Mutations in a minibinder against a J domain-containing protein

The target is a J domain-containing protein, or possibly one domain of it. The site considered here is a helical surface that mixes charged side chains with aromatic and aliphatic ones.

The target sequence is: MNNYFELLGIEKKYDIDLSDLDRQYFAMQLKYHPDRTNSNTEKQKNLAISIELNKAYSTLKDDLARAEYLLLLNNIVLDDLKVRQGISKEQLNVVWSELEFVETTEDLTKLEHMLNNKILEKQQLTKSLTTAFQNQNMQDAVDSTIRFKYLKNLINNIQLKIKSCK

The starting design, a helical minibinder of 86 residues, is: MSEEEVLRKLLENIRKLVKLFKEGVDLDSDAYKAVEDEMIELLKSVKSPVKFARLFFKAWREEMGEDADKYEDVAYGFLGFFYFYM

Here is the predicted structure of the unmutated complex.
């Protein structure tokens, strides 16, 4: 059974080169395009491979999905219960306070400042994920992935609010 | 469906959820799943996540009474679960 990194010929790590990922994906899709064969059997095989390449690319291209996939490769499924149990009451209080600020604030300058700060926080979580997977520290990888899920959701809410104010 | 109708149905389901907790029902049970699934569908139509959170805590305090503060971490657990469906 080939994992998505193997299928795309990419090194199994969190901090992959996205340009290399793009290049490998498009090269592999050209190789397995259904129109490259006259055989119906080979067309069906190539279509199946192309669909799997799409799933691999979609997963590895997305920073959160990549982290979750690496956890899965380590036999850790990050389901809703595990995510809920992995955040403290204090952390969740902060999340809800930040969401209340986003919901009630009409000042675009404050919202854009908050967004920039959260993007920097996301960059730090990316470094933490890289280190955790490099060191095989699966507890840190889980903890950082859960924080990443909450942070991405908050960033999305800030972006939607900014859009509604324009 | 109006926001008022969505919030009313959410309130009914929060009360069911709290009743299941008070009865000691297993969190992995089909009873919890049924209530949670209905809430998840309703949450797709929520315009104000903060208004939902306020509604949740209001219902929690009403149903739990004197035990509301004692089990507050459970209330936050439910809100953390629902957070991703809004």
């Amino acid at each position: 059974m080939n994992n998505y990194f193997e299928l795309l010929g990419i090194e199994k790590k969190y901090d992959i080169d996205l340009s290399d990922l793009d290049r490998q994906y498009f090269a592999m899709q050209l190789k397995y395009h259904p129109d490259r064969t006259n055989s119906n059997t080979e067309k069906q095989k190539n279509l199946a491979i192309s669909i799997e390449l799409n799933k691999a690319y979609s997963t590895l291209k997305d920073d959160l999905a990549r982290a979750e996939y690496l956890l899965l490769l380590n036999n850790i499924v990050l389901d809703d219960l595990k995510v809920r149990q992995g955040i403290s009451k204090e952390q969740l209080n902060v999340v809800w306070s930040e969401l209340e600020f986003v919901e009630t604030t009409e000042d675009l300058t404050k919202l854009e400042h908050m967004l920039n700060n959260k993007i920097l926080e996301k960059q730090q979580l990316t470094k933490s994920l890289t280190t955790a997977f490099q060191n095989q520290n699966m507890q840190d990888a889980v903890d950082s992935t859960i924080r990443f899920k909450y942070l991405k959701n908050l960033i999305n809410n800030i972006q939607l609010k900014i859009k509604s104010c324009k | 469906m109006s926001e008022e109708e969505v919030l009313r149905k959410l309130l009914e389901n929060i009360r069911k959820l709290v009743k299941l907790f008070k009865e000691g029902v297993d969190l992995d049970s089909d009873a919890y799943k049924a209530v949670e699934d209905e809430m998840i569908e309703l949450l797709k139509s929520v315009k104000s996540p903060v208004k939902f959170a306020r509604l949740f805590f209001k219902a929690w305090r009403e149903e739990m009474g004197e035990d509301a503060d004692k089990y507050e971490d459970v209330a936050y657990g439910f809100l953390g679960f629902f957070y991703f469906y809004m």

All structures and outcomes here are computed, so each describes binding as predicted and not as observed in an experiment. Every variant carries mutations in the binder and is compared with the incumbent, the best design up to that point. The first incumbent is the starting design, which has no reliably predicted position on the target.

The variant Glu36→Ala + Phe81→Ser is inferior by the score. It removes a charge from the binder's second helix and an aromatic ring from its fourth. Neither design settles into a dependable pose, so contacts cannot explain the difference.

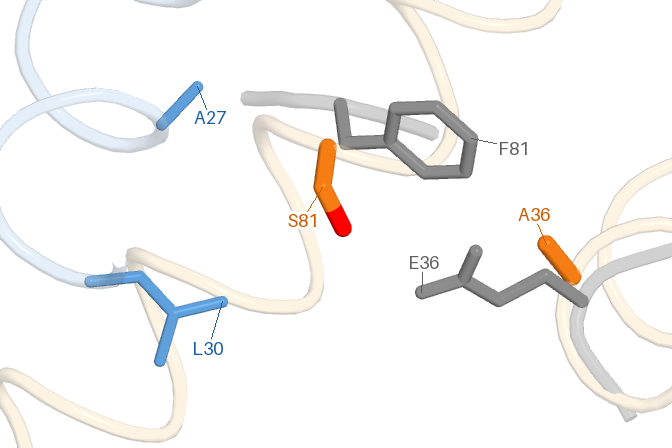
Phe81→Ser + Glu36→Ala near target Ala27 and Leu30, with the old binder laid onto the new pose, old side chains in gray, new ones in orange and target residues in blue. Only one of the repeated predictions is pictured each time, with dashes for its possible hydrogen bonds; the text counts only contacts that most of the models share.

Tyr76→Phe + Leu79→Ile also scores as inferior. These conservative changes in the fourth helix delete a hydroxyl and move a branch point closer to the backbone. The binder's placement stays uncertain, leaving no interface to interpret.

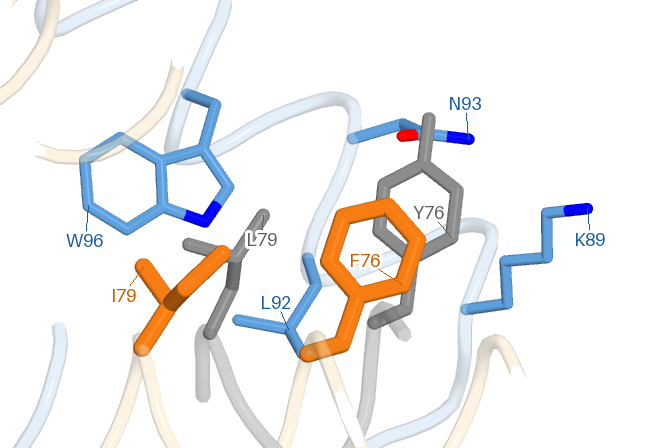
Tyr76→Phe + Leu79→Ile with target Lys89, Leu92, Asn93 and Trp96.

Glu72→Asp + Phe84→Leu is superior by a wide margin and becomes the incumbent. A confident pose now appears, with both new residues of the fourth helix at the interface. Asp72 lies against target Lys89 and forms a salt bridge with it, while Leu84 rests on target Lys149 and Tyr150. Each mutation keeps the character of the side chain but reduces its size, which may let the helix sit closer. The gain belongs to the pair, since neither is tested alone.

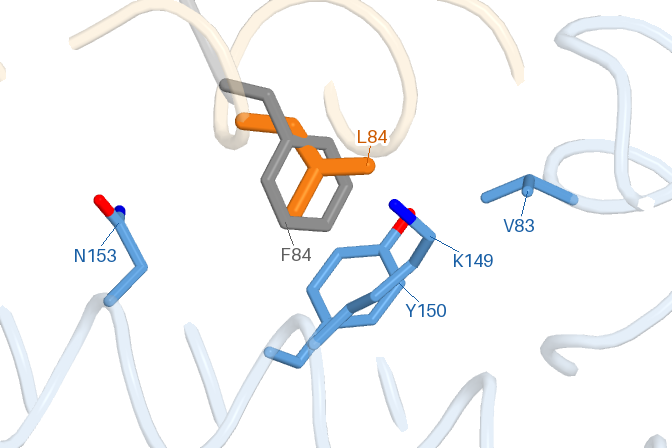
Phe84→Leu with target Val83, Lys149, Tyr150 and Asn153.

By the score, Tyr76→Asn is inferior. The binder's tyrosine lies across target Lys89, Leu92 and Asn93 and forms a hydrogen bond to Asn93, whereas asparagine retains only the contact with Leu92. Although it too can form hydrogen bonds, it probably lacks the reach and the broad face needed to cover this patch.

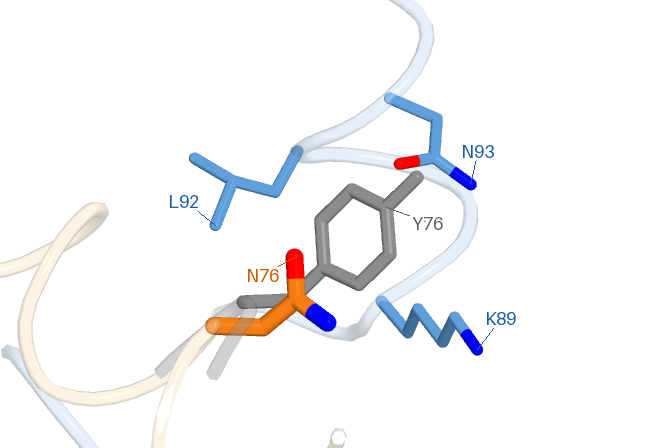
Tyr76→Asn with target Lys89, Leu92 and Asn93.

Tyr85→His proves greatly superior and is carried forward. This position near the end of the fourth helix only grazes target Asp80, with either ring. The new contacts arise elsewhere: binder Pro49 meets target Trp96, and binder Tyr83 gains hydrogen bonds to target Asn157 and the backbone of target Asn153. The smaller ring may help the neighbouring residues seat, but its own contacts do not account for the gain.

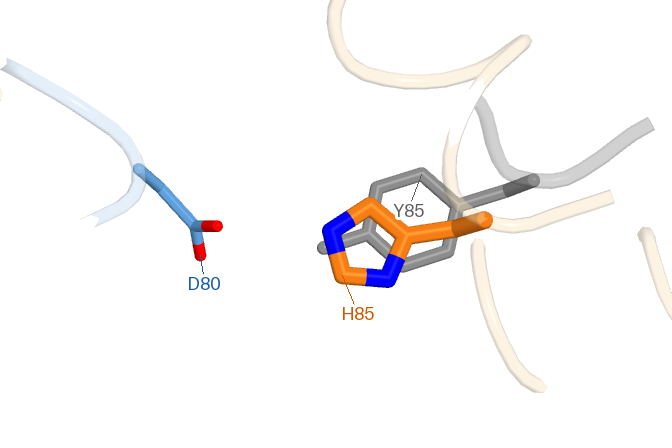
Tyr85→His beside target Asp80.

With Leu79→Gly + Leu84→Met, the score is far inferior, and the pose is no longer dependable. In the incumbent, Leu79 lies on target Trp96 and Leu84 on target Lys149 and Tyr150. Glycine removes the first side chain and tends to destabilize a helix, while methionine makes the second longer and more flexible. Either change could be responsible.

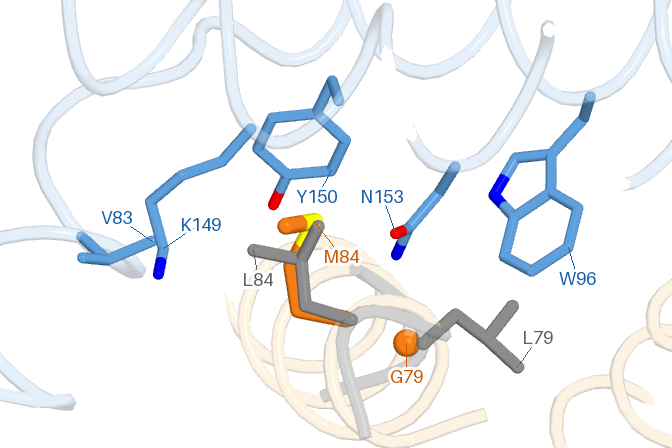
Leu84→Met + Leu79→Gly with target Val83, Trp96, Lys149, Tyr150 and Asn153.

Lys51→Pro + Leu84→Ile is likewise markedly inferior. Position 51, in the binder's third helix, only brushes target Glu103 before and after. Ile84 keeps target Tyr150 but exchanges Lys149 for Val83. Meanwhile binder Phe78 loses target Arg84, and binder Pro49 gains target Leu99. Isoleucine's branching next to the backbone may shift the fourth helix, or proline may disturb the third; the variant cannot separate these possibilities.

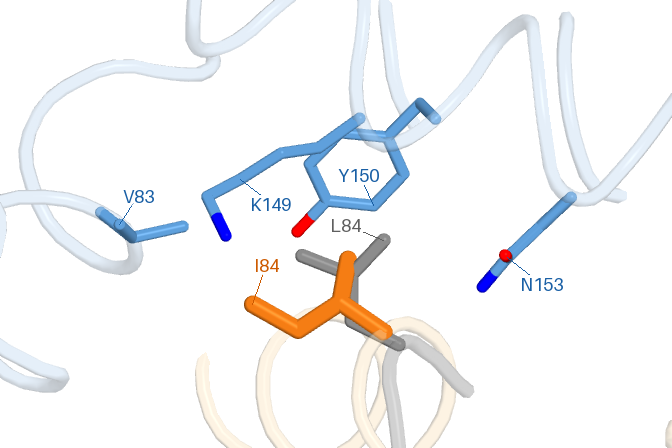
Leu84→Ile with target Val83, Lys149, Tyr150 and Asn153.

The score ranks Glu12→Lys + Val18→Ala as superior, making it the new incumbent. Both positions lie in the first helix, and neither touches the target consistently before or after. Elsewhere, the backbone of binder Leu27 gains a hydrogen bond to target Arg84, and binder Glu36 comes against target Asp80 despite their like charges. Binder Asp72 and Tyr76 lose packing against target Lys89 and Trp96, respectively, and binder Tyr83 loses its bond to the backbone of target Asn153. The benefit is presumably indirect, perhaps through the binder's own fold or charge, and these mixed changes do not explain it.

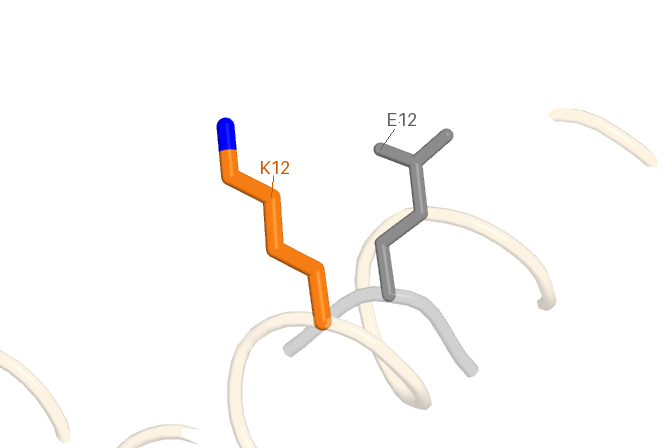
Glu12→Lys, with no target residue near enough to be drawn.

Pro49→Leu + Tyr76→Val is strongly inferior by the score. In the third helix, Leu49 keeps proline's contact with target Trp96 and adds target Leu99 and a backbone hydrogen bond to target Glu103. Val76, however, touches only target Lys89, giving up Leu92 and Asn93. Binder Tyr83 gains a bond to the backbone of target Tyr150, but binder Leu27 and Glu36 lose their contacts with target Arg84 and Asp80, respectively. The local gains may come at the price of a poorer overall fit.

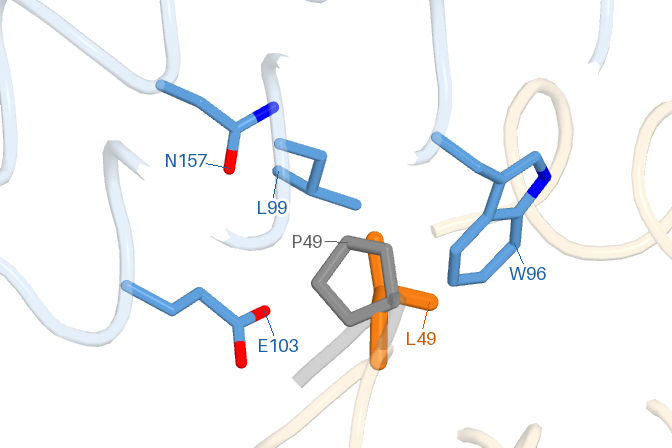
Pro49→Leu with target Trp96, Leu99, Glu103 and Asn157.

Leu27→Glu comes out inferior. Leucine in this binder loop holds target Arg84 through a backbone hydrogen bond; glutamate instead forms a salt bridge with it and lies against target Leu81. That looks complementary, but binder Glu36 and Phe81 lose their packing on target Asp80 and Val83, respectively. An exposed salt bridge may be worth less than the arrangement it displaces.

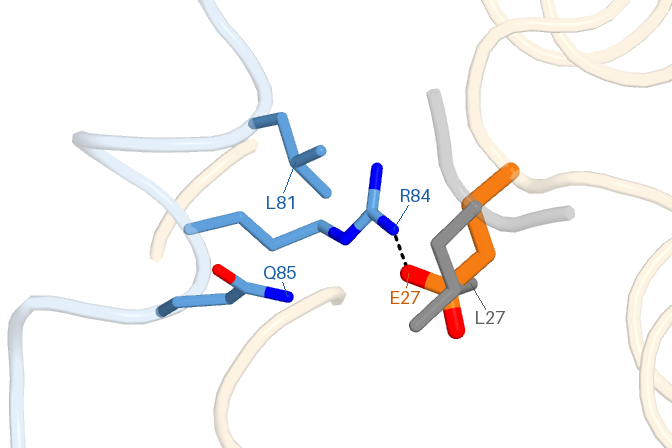
Leu27→Glu with target Leu81, Arg84 and Gln85.

Gly77→Gln scores as far inferior. The glycine, in the fourth helix, scarcely reaches target Arg84, and glutamine makes fuller contact with it. Yet binder Asp72 loses its salt bridge to target Lys89, and binder Glu36 no longer lies against target Asp80. The added side chain plausibly acts as a wedge where the surfaces need to approach closely.

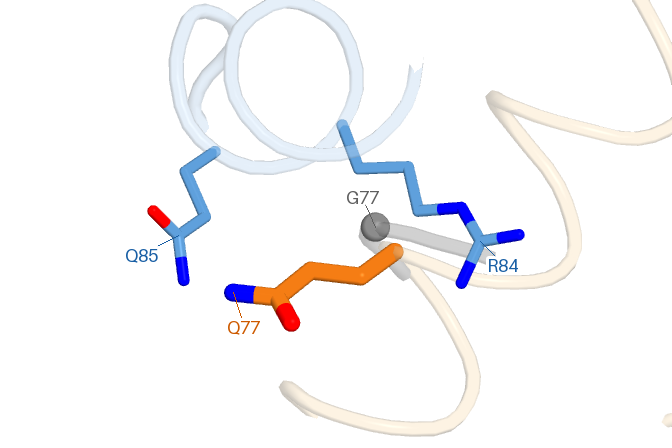
Gly77→Gln with target Arg84 and Gln85.

For Phe81→Leu + Tyr83→Met, the result is much inferior by the score. Leu81 preserves the phenylalanine's contacts with target Asp80, Val83 and Arg84. Binder Tyr83 lies among target Val95, Trp96, Leu99, Tyr150 and Asn153, with hydrogen bonds to Asn153, Asn157 and the backbone of Leu154, and methionine retains only Trp96. Binder Val50 also loses its backbone bond to target Glu103, and binder Asp37 approaches the like charge of target Asp80. The contacts point to position 83, though this pair alone cannot establish that.

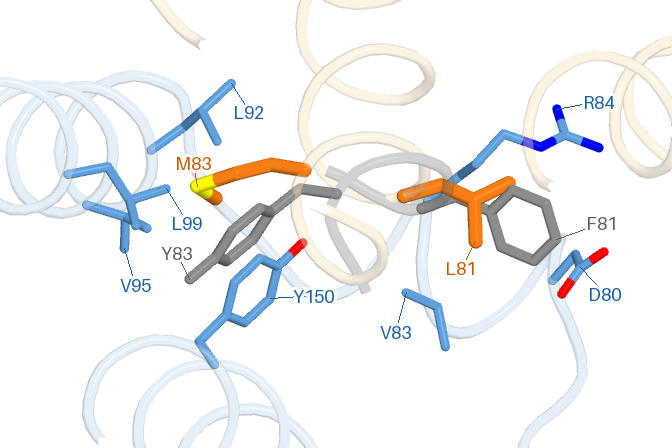
Tyr83→Met + Phe81→Leu with target Asp80, Val83, Arg84, Leu92, Val95, Leu99 and Tyr150.

Leu27→Gln + Asp28→Gly is inferior to the incumbent. Gln27 forms a hydrogen bond to target Arg84 in place of leucine's backbone bond, and Gly28 gives up a marginal contact with target Leu81. Binder Glu36 and Phe81 lose the same packing as with Leu27→Glu. Both polar replacements may therefore reposition the loop, although here the flexibility of glycine could contribute.

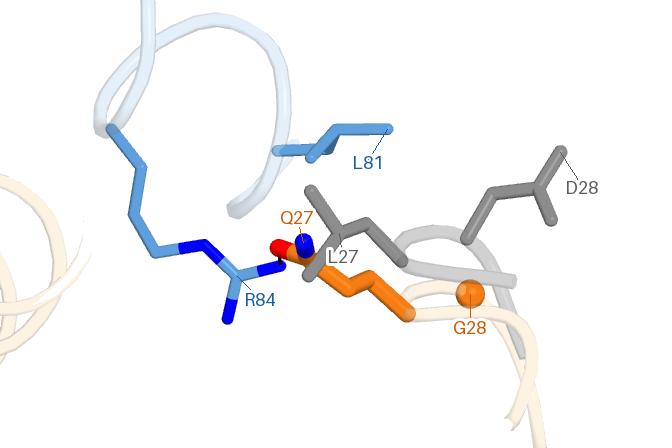
Leu27→Gln + Asp28→Gly with target Leu81 and Arg84.

Alone, Tyr76→Val is inferior by the score. Like asparagine, valine reaches only target Leu92, losing Lys89 and the hydrogen bond to Asn93. Binder Asp73 picks up target Lys89 and binder Tyr83 gains contacts with target Asn153 and Asn157, but binder Leu27 and Glu36 again lose contacts across the interface. A small side chain seems insufficient here, whether polar or nonpolar. The penalty was larger alongside Pro49→Leu, which suggests that mutation adds a cost despite its extra contacts.

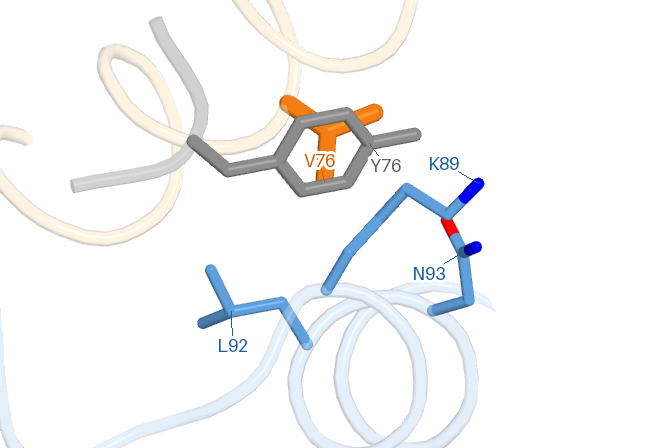
Tyr76→Val with target Lys89, Leu92 and Asn93.

The single mutation Tyr83→Met is inferior by a large margin. Methionine again touches only target Trp96 and makes none of the tyrosine's hydrogen bonds. Binder Leu27, Glu36 and Val50 also lose contacts, with target Arg84, Asp80 and Leu99, respectively. This mutation thus produces a severe loss without Phe81→Leu. The pocket, with hydrophobic walls and polar groups nearby, appears to suit a rigid ring bearing a hydroxyl.

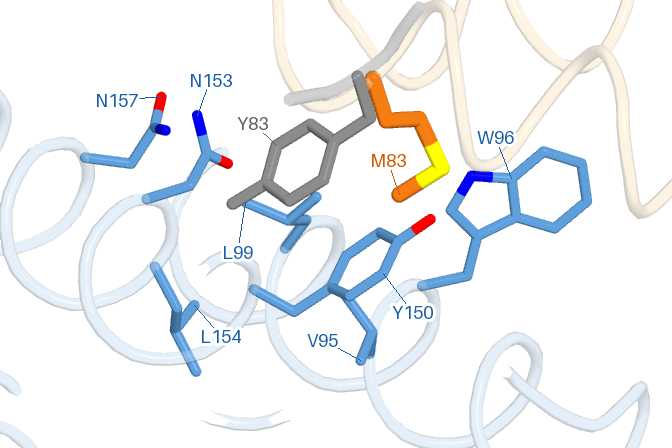
Tyr83→Met with target Val95, Trp96, Leu99, Tyr150, Asn153, Leu154 and Asn157.

Asp72→Lys + Leu84→Val ranks as greatly inferior, and no trustworthy pose remains. Lysine puts a positive charge where aspartate paired with target Lys89, and valine may be too short to reach target Lys149 and Tyr150 as leucine did. Both are reasonable causes, and neither is isolated.

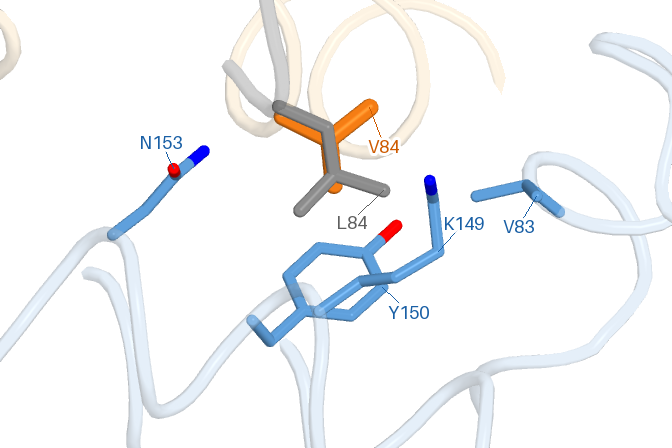
Leu84→Val with target Val83, Lys149, Tyr150 and Asn153.

The best design overall carries Glu12→Lys + Val18→Ala + Glu72→Asp + Phe84→Leu + Tyr85→His. It is far superior to the start by the score, and its interface is confidently predicted.

Its sequence is: MSEEEVLRKLLKNIRKLAKLFKEGVDLDSDAYKAVEDEMIELLKSVKSPVKFARLFFKAWREEMGEDADKYDDVAYGFLGFFYLHM

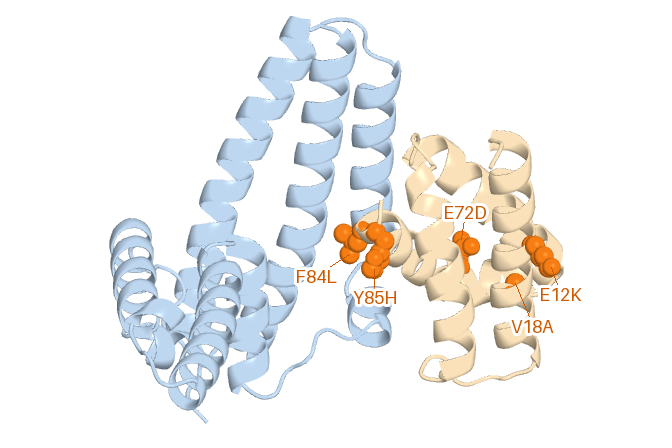
The final complex, with the target in pale blue, the binder in pale orange and the side chains that differ from the start as orange spheres.

The predictions favor a binder whose fourth helix carries most of the interface. The clearest preferences are for tyrosine at binder position 83, filling the pocket around target Trp96 and Tyr150 and bonding to Asn157, and at 76, spanning target Lys89, Leu92 and Asn93. Glycine is favored at 77 and histidine over tyrosine at 85. Evidence from paired mutations supports a short acid at 72 facing target Lys89, leucine at 79 on target Trp96 and leucine at 84 against target Lys149 and Tyr150.

Around this core, the modelled interface uses binder Phe78 and Phe81 against target Arg84, which also bonds to the backbone of binder Leu27 and pairs with binder Glu36. On the other flank, binder Pro49, Val50 and Ala53 offer compact nonpolar surfaces to target Trp96 and Leu99, while binder Ser48 and Arg54 engage target Glu103 and Glu100, respectively. The predictions argue against small or flexible replacements for the two tyrosines, bulk at 77, polar side chains at 27 and, more generally, a new local contact that costs established ones elsewhere.